The target is a cytotoxic translational repressor, the toxin of a toxin-antitoxin stability system, possibly represented here by a single domain. Its site combined helices rich in basic and polar side chains with neighbouring strands and the N-terminus.

Target sequence: MNEVVYTRKAAKQLRRIQPVDSKAIRNECNKLTGMPNCSNVKALTNHEYQYRLRVGNFRVFFNFDGAICIVTIEEVKKRDERTY

Starting antibody Fv: VH: QVQLQQSGDDLVKPGASVKLSCKASGYTFTDYYMDWIKQRPGQGLEWIGRIYPGSGKTYYNEIFKGKATLTVDISSSTAYIQLSSLSSEDSAVYFCARNGDTTNFFAYWGQGTSVTVSS VL: DIQMTQSPASLSASVGETVTITCRTSGDTFFLLAWYQQKQGKSPQLLVYNADILADGVPSRFSGSGSVTQYTLKISSLQPEDFGNYYCQHNYYFKSTFGGGTKVEIK

Predicted complex (target, then binder):
């Protein structure tokens, strides 16, 4: 199982989000201990981050290092209707 | 049902070693970390270390390096802690604990094993 | 390493009161903090994880809050079965640390 950690940037973003949404996002992030075998995850191309997790109107961008068994939550952004 | 069954209490002499066991059932033993926690009488919880049965990888609290050795037997789904060079400071209850399904918190605990080091 | 300071060390309260227990850390825990209840002679039981998520089966009078370096466990409308010891816990990069504990006594 992988350890799920947050960058300072991602943690700041989560602190600005309404508490109910932040809790839902963090609860779904806990499931990323199961990477690479996770639902609601999309591998990204031409992007600074490897993966995206969908949580309602939010997108969680993260990197997965299977060699050291770490998932790093890099950013949490609200869905842009034009994007997804 | 996840269950962690720990070995019976021990009374041991100073300078000896003891090996405590924690038998897991109700889940795939190799998929989850197993942690060990010490609690001296009337005192708080101290994290000793953890082992991943799937790889044998261990992580220790620095103060328990040289005191505690964590091992597993995959065939019996059993985790072990060996405590060496026992002294009165080692008299405590020792718990095994497994994380929850998705995080590094301890959702499942063994019942604890009391070790008493007699003078 | 992250140091954890739990306060108060003990408190006494009456049934029906609201009590608050605080856990302070020497560095940012990034929401990776849990709370446990331990009754005399028993194993600890998980109450709250990831700062504010209530574990399954735990009464809603328990709640967690806080971020960065200060976290709070609140027990609203204290019940007789709530007496015991409470511990905070932080996990970071495969290591774990417990707070010193808070003893809650019912008047």

Numbering is sequential along each chain; antibody residues are marked VH or VL, and unmarked residues belong to the target. All structures and binding outcomes were predicted, with no affinity measurements behind them. Each round was compared with the reference, the best design up to that point.

## Round 1: VL D52W

VL Asp52, in CDR-L2, formed a salt bridge with Arg26, lay against Lys23 and hydrogen-bonded to it through its own backbone. With D52W, the antibody was expected to be a far weaker binder, and no reliable binding pose emerged. Tryptophan probably failed to suit this basic patch because it removed a counter-charge and added considerable bulk.

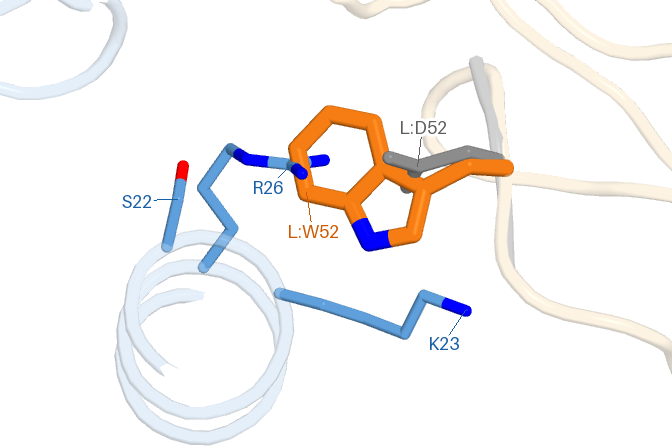
VL D52W near Ser22, Lys23 and Arg26, with the variant superposed on the earlier pose (old side chain gray, new orange, target residues blue). Only one of the repeated predictions is pictured each time, with dashes for its possible hydrogen bonds; the discussion ignores those that don't recur across predictions.

## Round 2: VH N99L

VH Asn99, in CDR-H3, only grazed Met1. N99L was predicted to be tolerated, without improving on the reference. The leucine made no lasting target contact, suggesting a peripheral position. Contacts appeared elsewhere, including a salt bridge from VH Arg50 to Glu3, but brought no evident benefit.

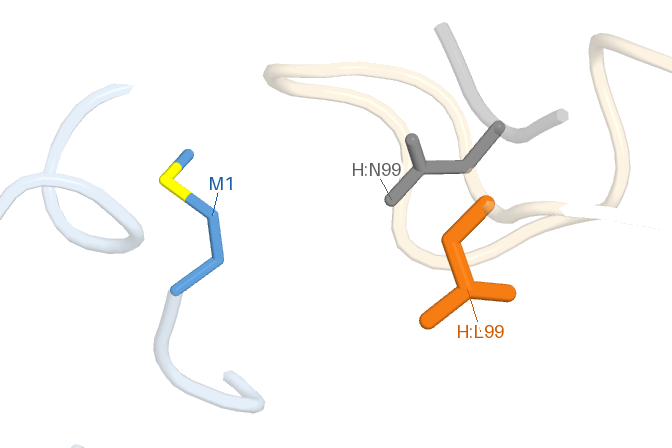
VH N99L and target Met1.

## Round 3: VL Y93L

VL Tyr93, in CDR-L3, hydrogen-bonded to Glu3 through its backbone and rested against Glu3, Val5 and Ile70. Y93L gave a predicted gain and became the reference. Leucine kept the hydrogen bond but showed less packing in this model, so the contacts did not explain the improvement. A smaller aliphatic side chain may have fitted more easily beside the hydrophobic strand residues.

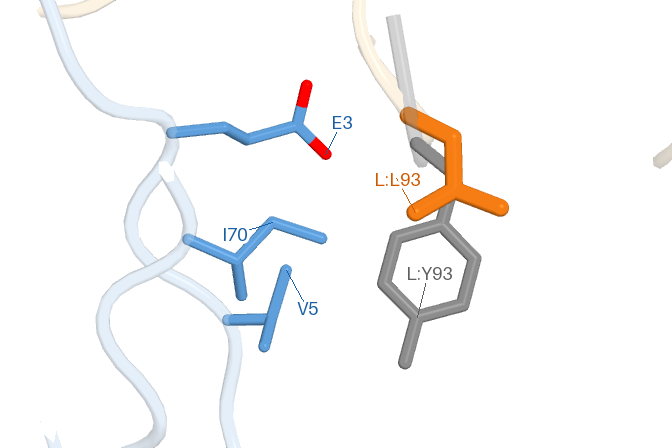
VL Y93L with Glu3, Val5 and Ile70.

## Round 4: VL F30I + F31L

In CDR-L1, VL Phe30 covered Thr7, Arg8 and Ala11, while VL Phe31 contacted Ala11, Leu14, Arg15 and Arg26. F30I + F31L was predicted to diminish binding sharply, and the complex could not be modelled with confidence. Hydrophobicity alone seemed insufficient: flat rings may have covered the helical surface and its arginines better than branched chains. The loss could not be assigned to either mutation individually.

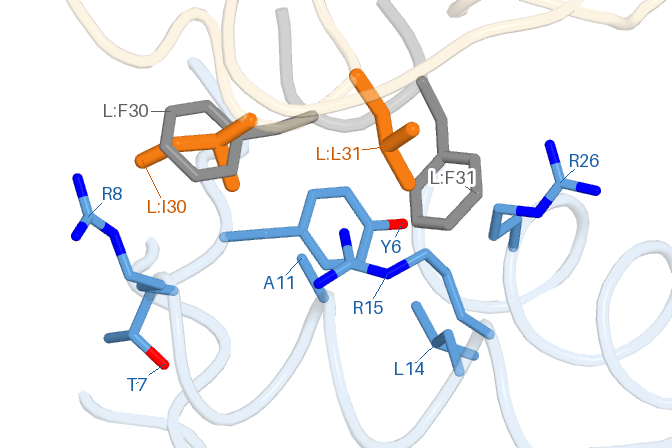
VL F30I + F31L among Tyr6, Thr7, Arg8, Ala11, Leu14, Arg15 and Arg26.

## Round 5: VH T102N

VH Thr102, in CDR-H3, touched Lys31 and made a backbone hydrogen bond to Asn30. T102N left predicted binding essentially unchanged and was not retained. Asparagine packed against both residues without that bond, apparently an even exchange between small polar side chains.

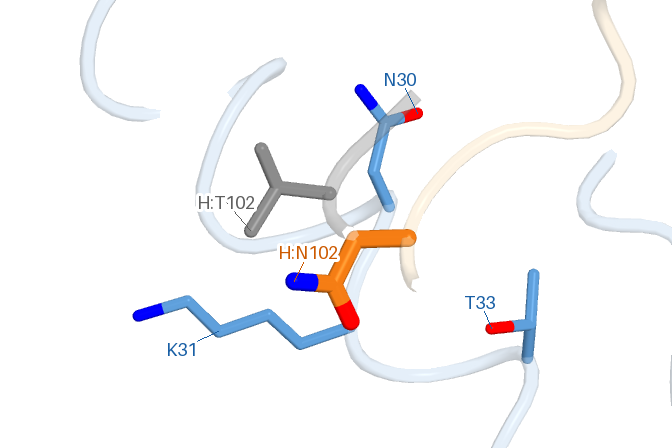
VH T102N beside Asn30, Lys31 and Thr33.

## Round 6: VL F94Y

VL Phe94, in CDR-L3, lay against Glu3, Cys69 and Ile70, with its backbone hydrogen-bonded to Glu3. The F94Y variant was expected to be a weaker binder. Tyrosine held no persistent target contact, and VH contacts with Met1 and Lys31 also disappeared. There may have been too little room for the added hydroxyl at the tip of the ring.

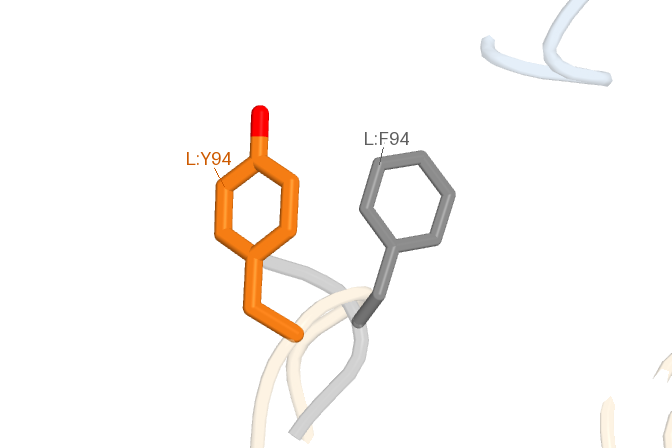
VL F94Y, with the old binder superposed on the new pose and no target residue near enough to draw.

## Round 7: VL D28V

VL Asp28, in CDR-L1, formed a salt bridge with Arg15. D28V produced a large predicted loss, leaving no trustworthy pose. Valine could offer arginine neither charge nor a side-chain hydrogen bond, so the missing ion pair was the likely cause.

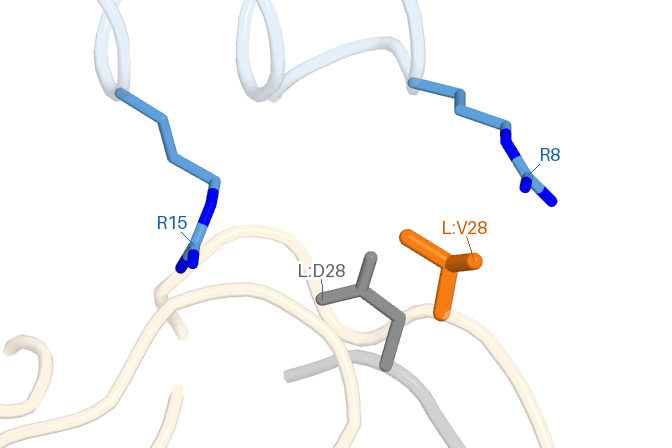
VL D28V near Arg8 and Arg15.

## Round 8: VH T102Y

VH Thr102, with its contacts to Asn30 and Lys31, was next changed to tyrosine. T102Y was predicted to boost binding and was carried forward alongside VL Y93L. The backbone bond to Asn30 remained, the Lys31 contact lapsed, and nothing new in the contacts accounted for the gain.

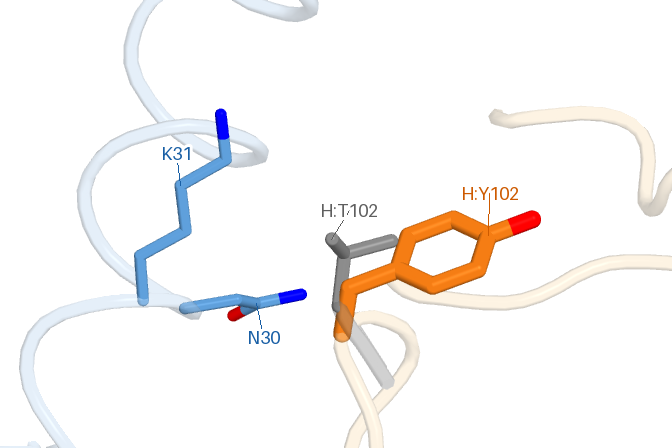
VH T102Y with Asn30 and Lys31.

## Round 9: VL F30W + I53L

VL Phe30 lay across Tyr6, Thr7, Arg8 and Ala11 in this reference, and VL Ile53, in CDR-L2, touched Lys23. Together, F30W + I53L were predicted to be severely damaging. No dependable pose was found. The larger indole might have crowded the helix, but the altered branching at VL 53 could also have contributed.

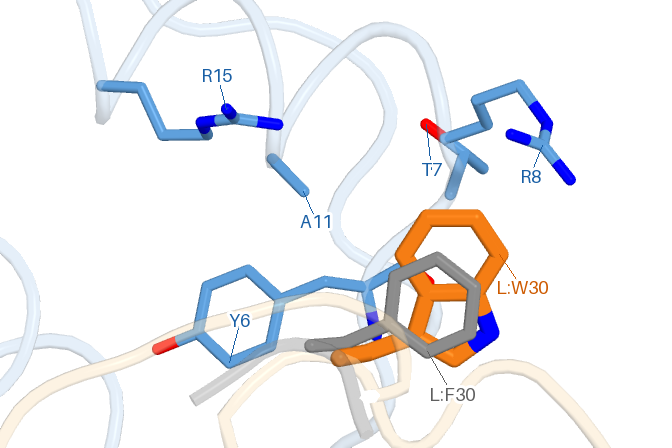
VL F30W with Tyr6, Thr7, Arg8, Ala11 and Arg15.

## Round 10: VL F94H

VL Phe94 still contacted Glu3, Cys69 and Ile70. F94H was predicted to diminish binding and was set aside. Histidine kept the backbone bond to Glu3 and the Ile70 contact, and added a hydrogen bond to the backbone of Ile68; VH Arg50 also paired with Glu3. Reduced packing on Glu3 and Cys69 may have outweighed these additions in this background.

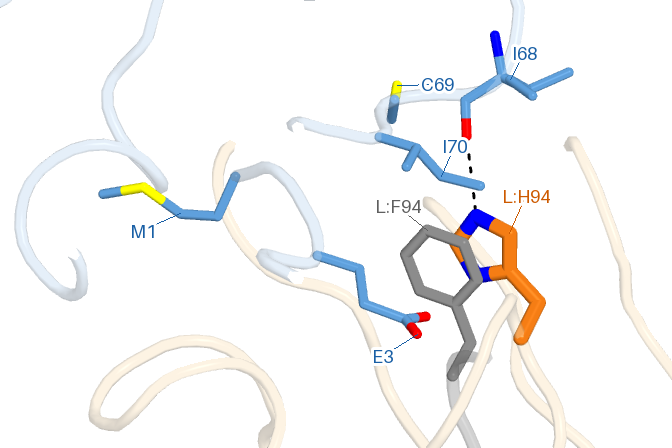
VL F94H among Met1, Glu3, Ile68, Cys69 and Ile70.

## Round 11: VH Y102N + VL F94H

VH Tyr102 made a backbone hydrogen bond to Asn30, while VL Phe94 sat against Glu3, Cys69 and Ile70. The combination Y102N + F94H was predicted to be advantageous and became the reference.

VH Asn102 packed on Asn30 and Lys31. VL His94 repeated its round 10 contacts and now also hydrogen-bonded to Glu3 through its side chain. VH Asp31 and VH Tyr32 engaged Met1, and VH Arg50 formed its salt bridge with Glu3. Neither VH Asn102 nor VL His94 had helped without the other, which suggested coupling: the smaller residue at VH 102 may have let the Fv settle where histidine could bond more fully.

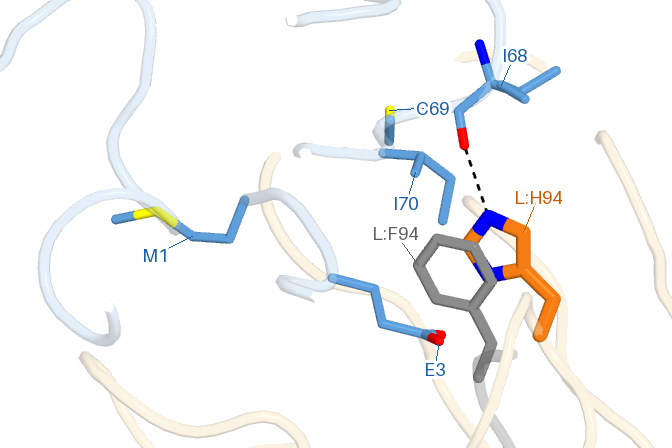
VL F94H in the double mutant, with Met1, Glu3, Ile68, Cys69 and Ile70.

## Round 12: VH N104Y + VL I53Y

VH Asn104, in CDR-H3, touched Glu3 and hydrogen-bonded to the backbone of Val4; VL Ile53 contacted Asn27. N104Y + I53Y was expected to yield a much weaker binder. VH Tyr104 packed on Asn2 and Glu3 but lost the Val4 bond. VL Tyr53 gained packing and hydrogen bonds along the Lys23–Asn27 helix, yet VH Asn102 left Asn30 and Lys31, and VL Phe30 left Ala11. One or both rings probably shifted the antibody, buying local contacts at the expense of the wider fit.

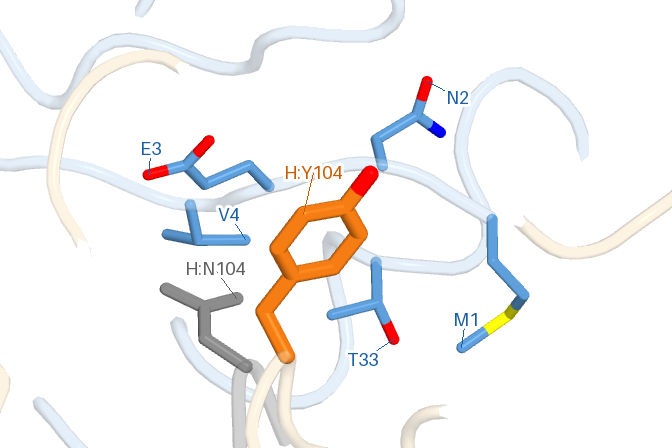
VH N104Y near Met1, Asn2, Glu3, Val4 and Thr33.

## Round 13: VL F30E

VL Phe30 rested on Thr7, Arg8 and Ala11. A large predicted loss followed F30E. Glutamate retained only the Ala11 contact and formed no salt bridge with Arg8, while CDR-L2 lost packing on Lys23 and Asn27. Despite the nearby arginines, this position appeared to need a ring's surface more than a negative charge.

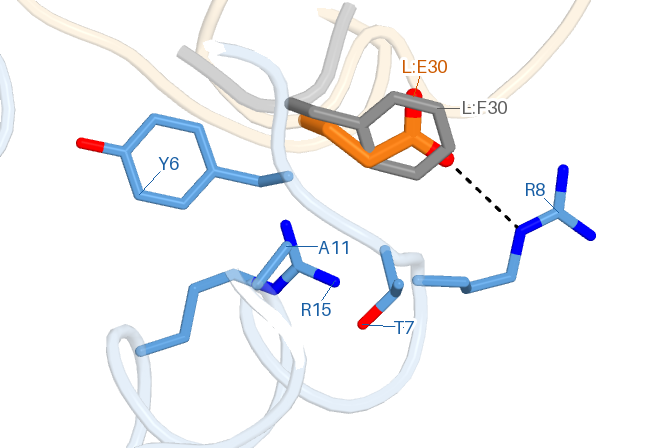
VL F30E with Tyr6, Thr7, Arg8, Ala11 and Arg15.

## Round 14: VL N91V

VL Asn91, in CDR-L3, made only marginal contact with Glu3. N91V was predicted to be damaging. Valine was similarly peripheral, but VL Leu93 lost contact with Val5, and VH Tyr52 with Cys69. The asparagine may therefore have acted indirectly, supporting the loop's shape.

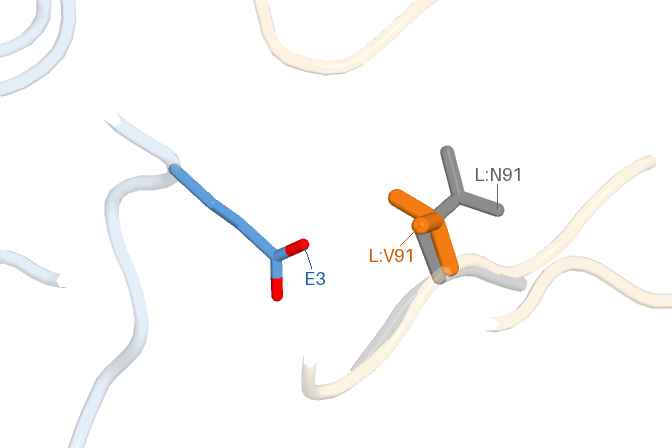
VL N91V and target Glu3.

## Round 15: VL F30E + L93R

VL Phe30 covered Thr7, Arg8 and Ala11; VL Leu93 packed on Val5 and Ile70, with its backbone bonded to Glu3. F30E + L93R was predicted to diminish binding greatly and gave no credible pose. Arginine seemed a poor match for the hydrophobic strand residues, but F30E alone had already caused a large predicted loss, so the effect of L93R remained unresolved.

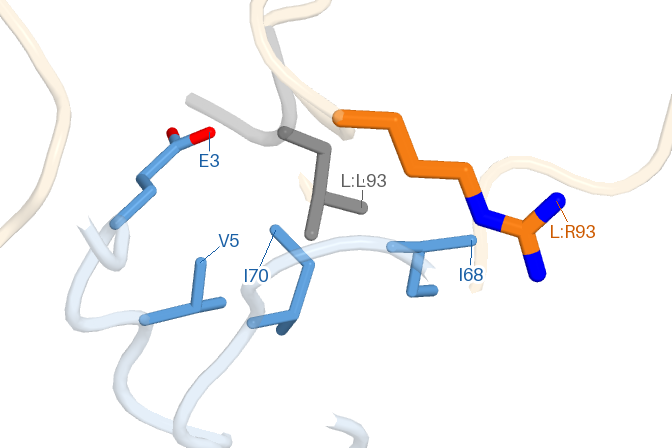
VL L93R with Glu3, Val5, Ile68 and Ile70.

## What the predictions favored

The best design came from round 11 and differed from the start by VH T102N + VL Y93L + VL F94H. It was expected to be a far stronger binder, and its interface was modelled with confidence.

Final design: VH: QVQLQQSGDDLVKPGASVKLSCKASGYTFTDYYMDWIKQRPGQGLEWIGRIYPGSGKTYYNEIFKGKATLTVDISSSTAYIQLSSLSSEDSAVYFCARNGDNTNFFAYWGQGTSVTVSS VL: DIQMTQSPASLSASVGETVTITCRTSGDTFFLLAWYQQKQGKSPQLLVYNADILADGVPSRFSGSGSVTQYTLKISSLQPEDFGNYYCQHNYLHKSTFGGGTKVEIK

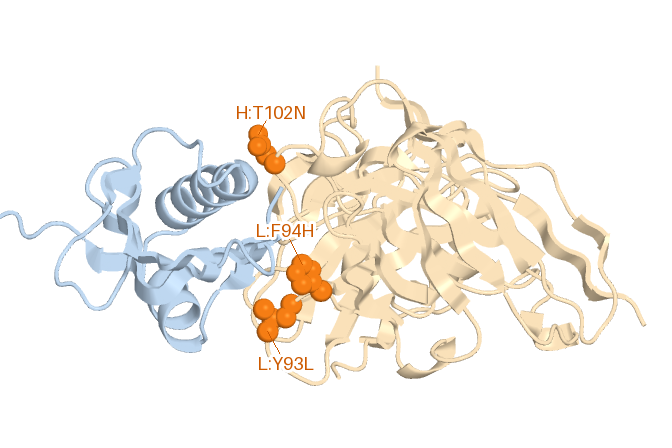
The final complex, with the target pale blue, the binder pale orange and side chains changed from the start as orange spheres.

On the helices, the predictions favored aspartates at VL 28 and VL 52, paired with Arg15 and Arg26, and phenylalanines at VL 30 and VL 31 around Ala11, although VL 31 was never varied alone. On the strands, they favored leucine at VL 93 against Val5 and Ile70, and histidine at VL 94 bonding to Glu3 and the Ile68 backbone, provided asparagine occupied VH 102. The best design also kept small polar asparagines at VL 91 and VH 104.

The changes to avoid were removing either acidic anchor, placing a negative charge at VL 30, substituting tyrosine at VL 94 or valine at VL 91, and introducing tyrosines at VH 104 and VL 53 together. Added contacts alone did not ensure a predicted gain; they had to suit the fit of the whole Fv.